# A nanobody against a YbjN domain-containing protein

We begin with a nanobody seated against the strands and adjoining loops of its target, a YbjN domain-containing protein from Paracoccaceae. Every structure and outcome here is a model's prediction, not an experimental finding.

The target sequence: MPAGHTAAETLDAGDPGVVAAVMQGNGYRAELAYEADGQAYIGSATQGLNFEVDFYFCTGGRDCKLMAFLASFTLDEDVPVAMADTWNQEHIFGRAFLGQEPDRIYIDHVVLTEGGLTRENLAYVLSSWNNVIVEFADAIGYR

The starting nanobody: QVQLVESGGGLVQPGRSLRLSCAASGYTLIFAVWAWYRQAPGKQRELVASIFLDLLTSYADSVKGRFTISRDNGKNTVYLQMNSLKPEDTAVYYCNVNGRRYWGQGTQVTVSS

Predicted starting complex, target first:
């Protein structure tokens, strides 16, 4: 670029190490790990709630094209089907869903990383996620 | 509650083709990462192919050019077309959604003369 021109810098958000570093810089514990099959994920927590960031469509554990924030909660009894539906109708961030276990409910948020993200955009995603999983935990009666 | 059912496995000779199917029930999984994994006896489970919408696909190097993953939103189903099969492809093939969250029971594929 010519001197004196500045374009917004994009992060290599397809590199889990870069994402972990941004999370750490925003005050989150961010422990990058890999499954036996090479799938990268970051273990984290906010306000006593554990969550992870899973990476998909990677090459050699990097150049990932999609990441998903995910938290799960085990309740004292089976999760009513209406619980996830009610949350989803009332919120635009954080998708609630049930799993294969009847007493477990999940919330996730998917971010496409192909094309890159700015550091500021990722920080807003992190802040929104932090607020949403706390609200979700309260809404489902967890804690 | 999500259940995943694989089908289409079998015994075939090298060079032949099979098409695996994975049908989901309980929820419509449009915005999900679908994957096929395989596990041969005594080996680690390995990612074979994955798909997100009509936007992203990936394949293990060992199957590129031979296997094709595809999806049918109307049937809540994902497919693995396996061409030019080799004895090394012998494994139990598992359908998976969203990484470690939802697993099927597996379907056996055996490639031998």
């Amino acid at each position: 670029m010519p001197a004196g021109h500045t374009a917004a810098e994009t992060l290599d958000a397809g590199d889990p190490g870069v994402v972990a570093a941004v999370m750490q810089g925003n005050g989150y514990r961010a422990e990058l790990a890999y499954e036996a099959d090479g799938q990268a994920y970051i273990g984290s927590a906010t306000q006593g709630l554990n969550f992870e960031v899973d990476f998909y469509f990677c090459t050699g554990g990097r150049d990932c094209k999609l990441m998903a924030f995910l938290a799960s909660f085990t309740l004292d009894e089976d999760v009513p089907v209406a619980m996830a539906d009610t949350w989803n109708q009332e919120h635009i961030f954080g998708r609630a869903f049930l799993g294969q276990e009847p007493d477990r409910i999940y919330i996730d948020h998917v971010v496409l990383t192909e094309g890159g993200l700015t550091r500021e955009n990722l920080a807003y995603v992190l802040s929104s996620w932090n607020n949403v999983i706390v609200e979700f935990a309260d809404a489902i009666g967890y804690r | 509650q999500v259940q995943l059912v694989e089908s289409g496995g079998g015994l075939v000779q090298p060079g032949r083709s099979l098409r695996l199917s994975c049908a989901a029930s309980g929820y419509t999984l449009i915005f999900a990462v679908w994957a096929w994994y395989r596990q041969a006896p005594g080996k680690q489970r390995e990612l074979v192919a994955s798909i997100f919408l009509d936007l992203l696909t990936s394949y293990a190097d060992s199957v590129k050019g031979r296997f094709t993953i595809s999806r049918d939103n109307g049937k809540n189903t994902v497919y693995l077309q396996m061409n030019s099969l080799k004895p090394e492809d012998t494994a139990v093939y598992y359908c998976n959604v969203n990484g470690r969250r939802y697993w099927g029971q597996g379907t056996q594929v055996t490639v031998s003369s």

We number residues sequentially along each chain, without an antibody numbering scheme. The binder's Val33, Ser50, Phe52, Leu56 and Ser58 gather around the target's Phe57. In CDR3, Arg100 forms salt bridges with the target's Glu35, Glu52 and Asp54, while the binder's Tyr102 lies along the target stretch from Phe97 to Gln100.

Each trial mutates the binder and is compared with the parent sequence, meaning the best design so far.

## Trial 1: tyrosine 102 to asparagine

When tyrosine 102 to asparagine is introduced, the predicted complex is weaker. The tyrosine rests against the target's Phe97, Leu98, Gly99 and Gln100 and hydrogen-bonds to the Leu98 backbone. The smaller asparagine cannot be placed with confidence, so the ring's packing seems to be lost without a dependable replacement. We keep the parent.

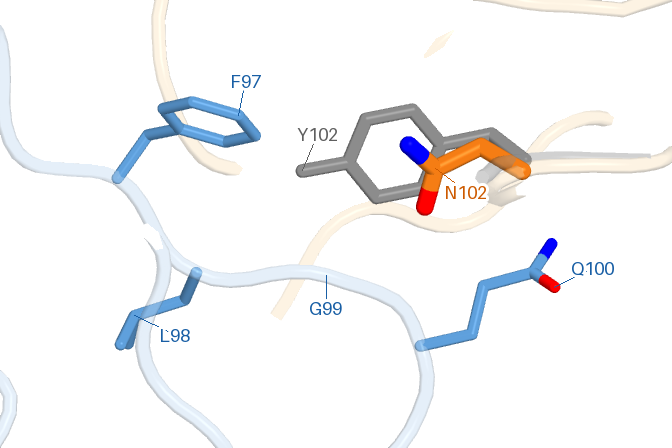
Tyrosine 102 (old side chain, gray) to asparagine (new, orange), with target Phe97, Leu98, Gly99 and Gln100 in blue. Each close-up shows one of several predicted models, with close polar atoms joined by dashes; a bond that most other predictions lack is treated as absent in the text.

## Trial 2: isoleucine 30 to proline

After isoleucine 30 to proline, the predicted affinity is about the same. Neither residue keeps in touch with the target from this CDR1 position. Elsewhere, the binder's Tyr27 reaches the target's Phe97, and the binder's Asn98 backbone hydrogen-bonds to the target's Tyr56. Proline restricts a backbone and may shift the loop, but with no clear benefit, the parent stays.

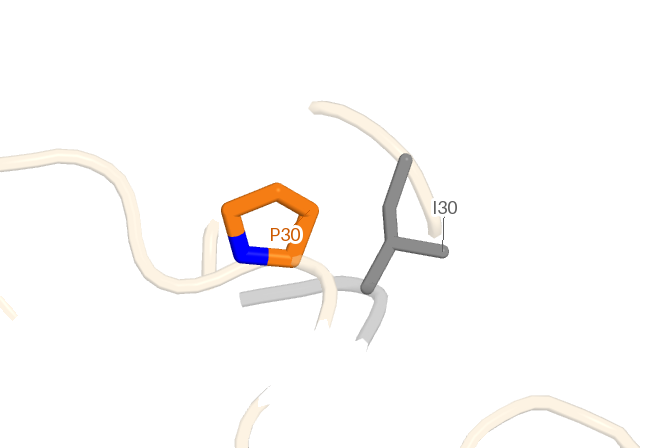
Isoleucine 30 to proline, with no target residue near enough to draw.

## Trial 3: glycine 99 to arginine

Predicted binding after glycine 99 to arginine is on par with that of the parent sequence. This CDR3 glycine only grazes the target's Tyr56. Arginine lies against the target's Gln39, Asp54 and Tyr56, pairs with Glu35, and hydrogen-bonds to the backbone of Ala40 and Phe55. Meanwhile, the binder's Tyr37 loses its hydrogen bond to the target's Asp37. That loss, or the cost of stripping water from a charged group, may offset the gains. We keep the parent.

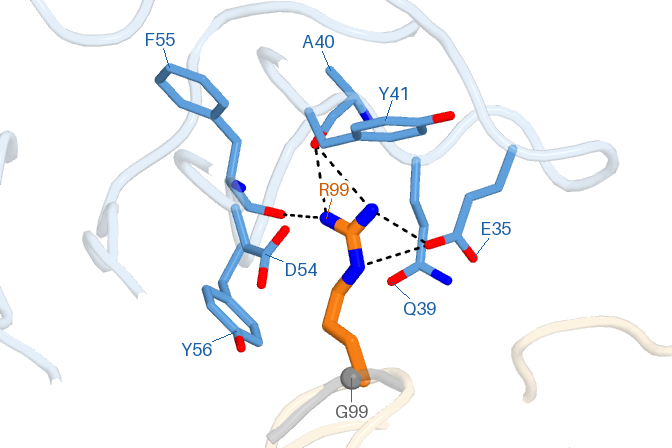
Glycine 99 to arginine, with target Glu35, Gln39, Ala40, Tyr41, Asp54, Phe55 and Tyr56.

## Trial 4: isoleucine 30 to proline, leucine 56 to phenylalanine, glycine 99 to arginine

For the binder carrying isoleucine 30 to proline, leucine 56 to phenylalanine and glycine 99 to arginine, predicted association is favored over the parent sequence. Pro30 has no lasting target contact, and Arg99 settles in as before. In CDR2, Phe56 keeps the leucine's contacts with the target's Phe57 and Lys65 and trades Leu66 for Leu112. A broad ring plausibly suits this largely hydrophobic patch, but it is never tested alone, so the credit belongs to the combination. All three mutations go forward.

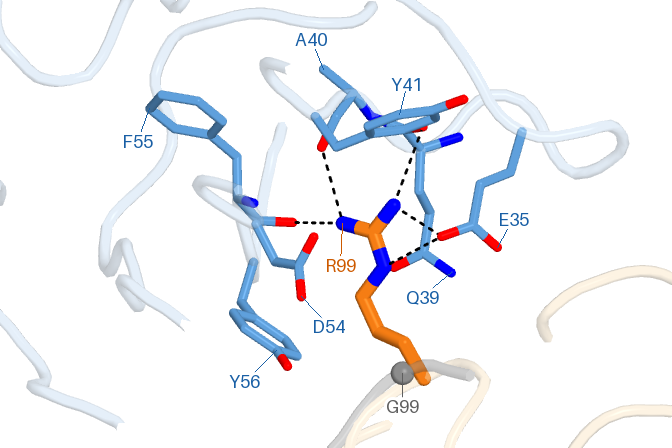
Glycine 99 to arginine in the triple mutant, with target Glu35, Gln39, Ala40, Tyr41, Asp54, Phe55 and Tyr56.

## Trial 5: leucine 29 to valine

When leucine 29 to valine is introduced, the modelled complex is about as tight as before. Neither CDR1 side chain engages the target consistently, so shortening it probably costs the interface little. Leu29 stays.

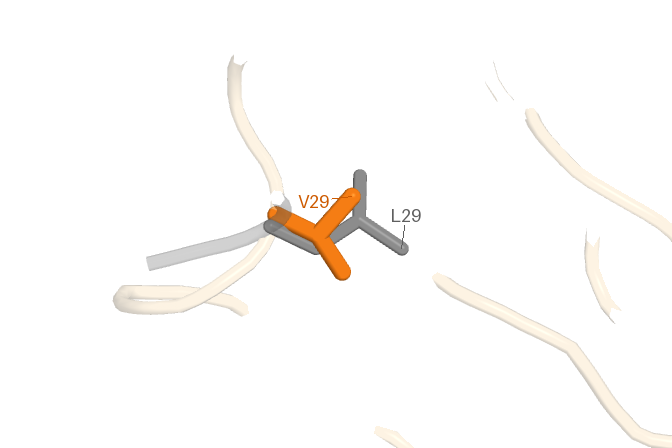
Leucine 29 to valine, with no target residue in drawing range.

## Trial 6: arginine 99 to lysine

After arginine 99 to lysine, the computed affinity is essentially unchanged. Lysine gives up the salt bridge to the target's Glu35 but preserves the packing on Gln39, Asp54 and Tyr56 and the hydrogen bonds to the Ala40 and Phe55 backbone. That particular salt bridge therefore looks dispensable. We retain Arg99.

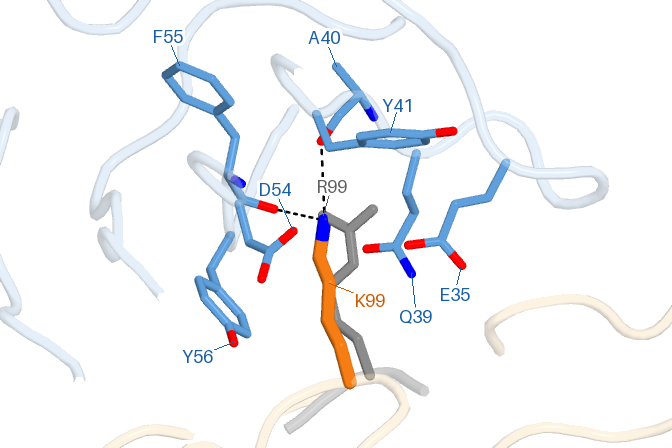
Arginine 99 to lysine, with target Glu35, Gln39, Ala40, Tyr41, Asp54, Phe55 and Tyr56.

## Trial 7: alanine 32 to glycine

Predicted binding after alanine 32 to glycine is better than that of the parent sequence. Neither residue holds a contact with the target, although the binder's Tyr27, also in CDR1, now meets the target's helical Val81. Glycine allows backbone angles that alanine disfavors and may let the loop settle differently, but the contacts do not establish the cause. Gly32 joins the parent.

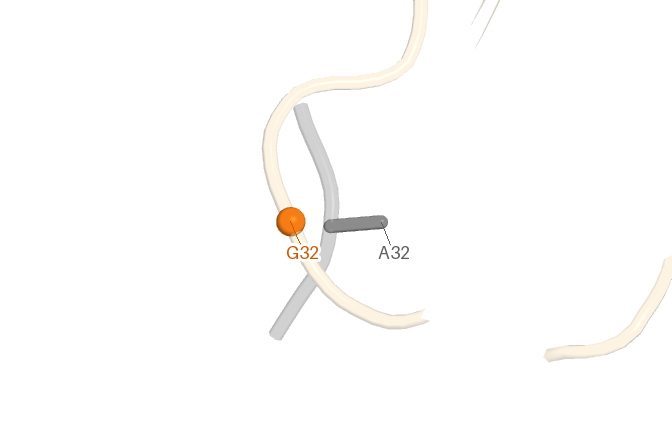
Alanine 32 to glycine, with no target residue close enough to show.

## Trial 8: leucine 29 to phenylalanine, glycine 32 to aspartate, phenylalanine 56 to leucine

For the binder carrying leucine 29 to phenylalanine, glycine 32 to aspartate and phenylalanine 56 to leucine, predicted association is disfavored relative to the parent sequence. Phe29, like the leucine, finds no stable partner. Asp32 gains a salt bridge to the target's Arg95 but also approaches the like charge of Asp108. Leu56 still touches the target's Phe57 and Lys65, exchanging Glu114 for Leu66.

Elsewhere, the binder's Phe52 gains the target's Leu112, while the binder's Tyr27 leaves the target's Val81. Repulsion, lost glycine flexibility and the missing ring could each contribute, and we cannot separate them. None of these mutations is kept.

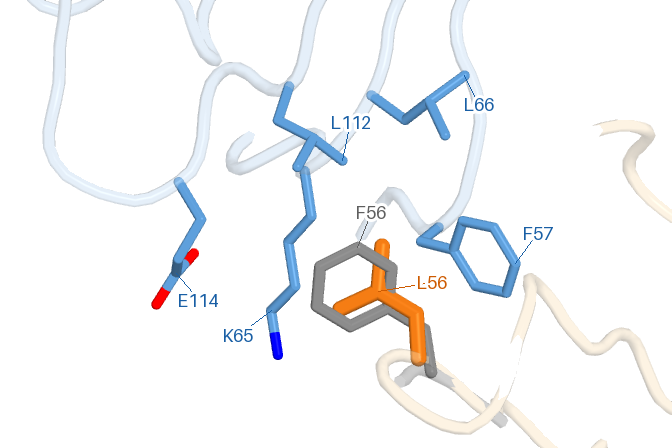
Phenylalanine 56 to leucine, with target Phe57, Lys65, Leu66, Leu112 and Glu114.

## Trial 9: arginine 100 to asparagine

When arginine 100 to asparagine is introduced, the predicted complex is no different in strength. The arginine pairs with the target's Glu35, Glu52 and Asp54, whereas the short, neutral asparagine merely brushes Glu35. Perhaps those salt bridges do little more than repay the cost of displacing water. Arg100 remains.

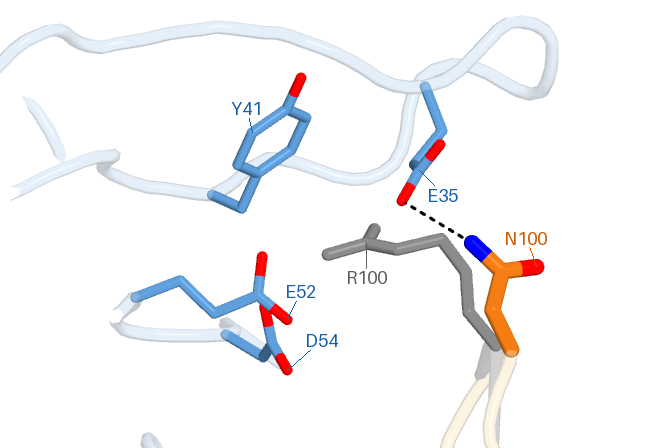
Arginine 100 to asparagine, with target Glu35, Tyr41, Glu52 and Asp54.

## Trial 10: arginine 100 to glycine

After arginine 100 to glycine, the expected affinity is about the same. Position 100 loses its salt bridges and all steady contact, and the binder's Arg99 switches its charge pairing from the target's Glu35 to Asp54. With that neighbor still serving the acidic patch, a side chain here appears optional. The parent is unchanged.

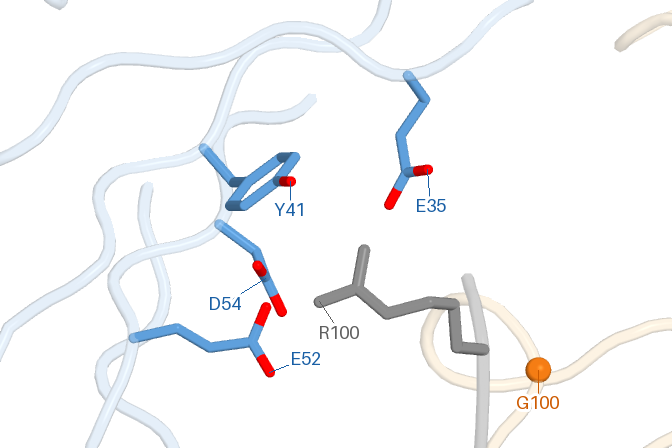
Arginine 100 to glycine, with target Glu35, Tyr41, Glu52 and Asp54.

## Trial 11: arginine 100 to lysine

Modelled binding after arginine 100 to lysine is on par with that of the parent sequence. Lysine keeps the salt bridges to the target's Glu35 and Glu52 and drops the one to Asp54. Charged, neutral and absent side chains all fare alike, suggesting that this position contributes less than its contacts imply. We stay with arginine.

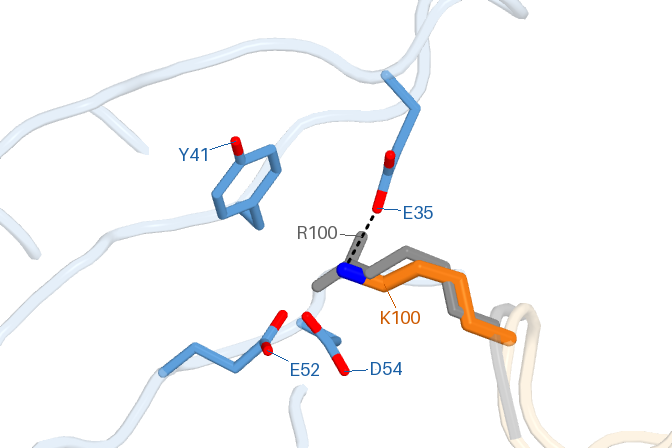
Arginine 100 to lysine, with target Glu35, Tyr41, Glu52 and Asp54.

## Trial 12: tyrosine 27 to threonine

For the binder carrying tyrosine 27 to threonine, predicted association is level with the parent sequence. Both CDR1 residues lean on the target's Val81, so this small hydrophobic contact apparently needs no aromatic ring. Tyr27 is retained.

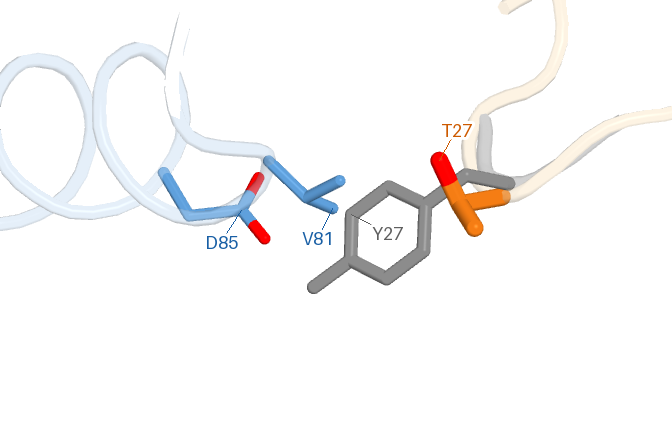
Tyrosine 27 to threonine, with target Val81 and Asp85.

## Trial 13: tyrosine 102 to asparagine

When tyrosine 102 to asparagine is introduced into the present parent, the predicted complex is tighter. The tyrosine's packing on the target's Phe97, Gly99 and Gln100 goes, along with its hydrogen bond to the Leu98 backbone. Asparagine instead hydrogen-bonds to the target's Gln100, through both its backbone and its side chain, and to Tyr106.

The binder's Val2, Phe52 and Leu55 gain packing on the target's Gly99, Val110 and Leu112, respectively. In exchange, Val2 loses a backbone hydrogen bond to the target's Gln100, and the binder's Arg101 leaves the target's Leu70.

This same mutation weakens the prediction in trial 1. Hydrogen bonds demand precise geometry, and the mutations adopted since then may position the amide to make them. Asn102 goes forward.

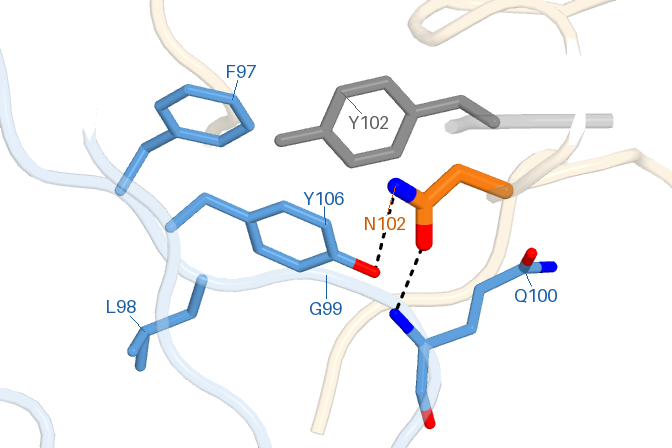
Tyrosine 102 to asparagine, with target Phe97, Leu98, Gly99, Gln100 and Tyr106.

## Trial 14: phenylalanine 56 to leucine, arginine 99 to glycine, asparagine 102 to tyrosine

After phenylalanine 56 to leucine, arginine 99 to glycine and asparagine 102 to tyrosine, the predicted affinity is far lower. Leu56 touches the same target residues as the ring, namely Phe57, Lys65 and Leu66. Glycine at 99 replaces the arginine's whole network with a backbone hydrogen bond to the target's Tyr56. Tyr102 returns to the target's Phe97 to Gln100 stretch, giving up the asparagine's hydrogen bonds.

The binder's Arg101 also swaps the target's Glu101 for Glu52, and packing by the binder's Val2 and Asn98 is lost. The large drop probably reflects several losses together, and we keep the parent.

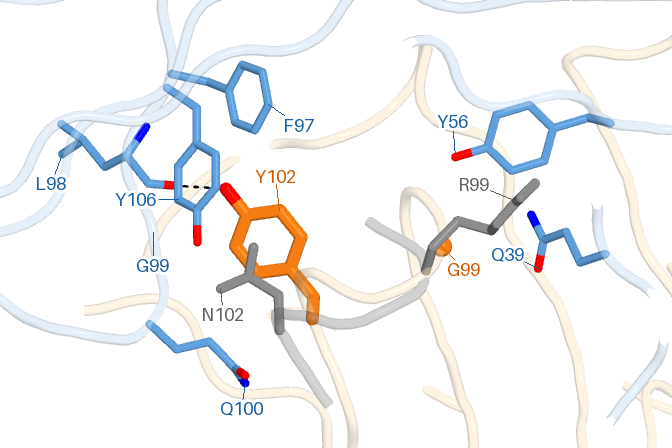
Arginine 99 to glycine and asparagine 102 to tyrosine, with target Gln39, Tyr56, Phe97, Leu98, Gly99, Gln100 and Tyr106.

## Trial 15: threonine 28 to aspartate, proline 30 to glutamate, asparagine 102 to tyrosine

Predicted binding after threonine 28 to aspartate, proline 30 to glutamate and asparagine 102 to tyrosine is worse than that of the parent sequence. Neither new CDR1 acid engages the target, and the proline's faint touch on the target's Arg95 and Phe97 disappears. Tyr102 again replaces the bonds to the target's Gln100 and Tyr106 with ring packing and a bond to Leu98. The binder's Val2 and Val33 lose the target's Gly99 and Leu66, respectively. The result fits trial 13, though the acids may contribute too. The parent stands.

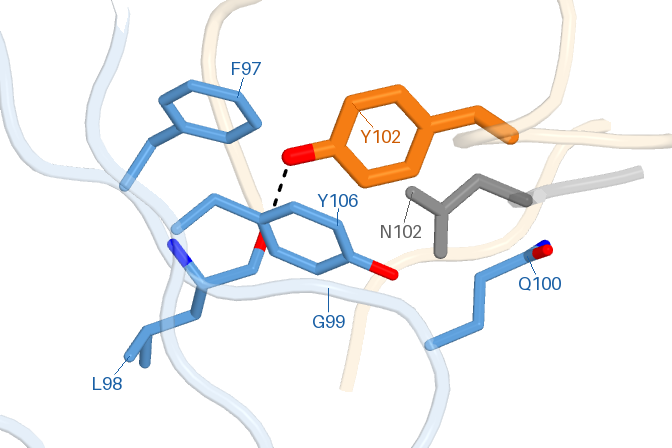
Asparagine 102 to tyrosine, with target Phe97, Leu98, Gly99, Gln100 and Tyr106.

## The resulting design

The best design comes from trial 13 and carries Pro30, Gly32, Phe56, Arg99 and Asn102. It is predicted to bind far better than the start, with moderate confidence in the modelled interface.

Its sequence: QVQLVESGGGLVQPGRSLRLSCAASGYTLPFGVWAWYRQAPGKQRELVASIFLDLFTSYADSVKGRFTISRDNGKNTVYLQMNSLKPEDTAVYYCNVNRRRNWGQGTQVTVSS

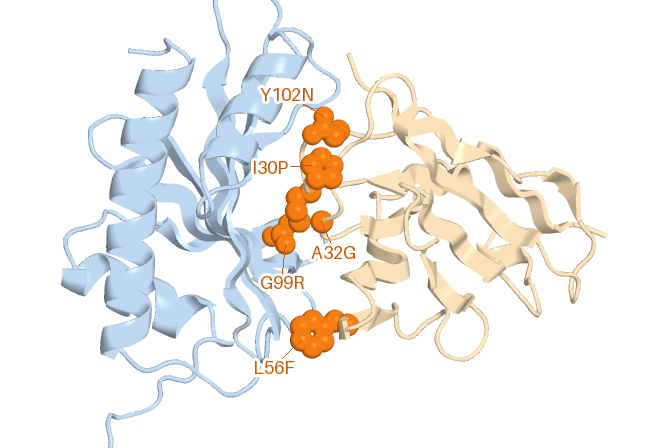
The whole final complex, with the target pale blue, the binder pale orange and side chains that differ from the start as orange spheres.

## What this target wants

The predictions favor hydrophobic cover for the target's Phe57, Leu66, Val110 and Leu112, supplied by the binder's Val33, Phe52, Leu55 and Phe56. At binder position 99, they favor a long, basic side chain, arginine or lysine, that reaches the target's Ala40 and Phe55 backbone, although arginine shows its gain only alongside Pro30 and Phe56. With those in place, they favor glycine at binder position 32 and then asparagine at 102, bonding to the target's Gln100 and Tyr106.

Binder positions 27, 29 and 100 tolerate the single substitutions tried. The predictions discourage introducing Asn102 on its own into the starting design, or reverting 56, 99 and 102 together. More tentatively, they discourage acids in CDR1, which are tested only in combinations. Above all, they caution against judging a design by its salt bridges, which come and go here with little change in predicted binding.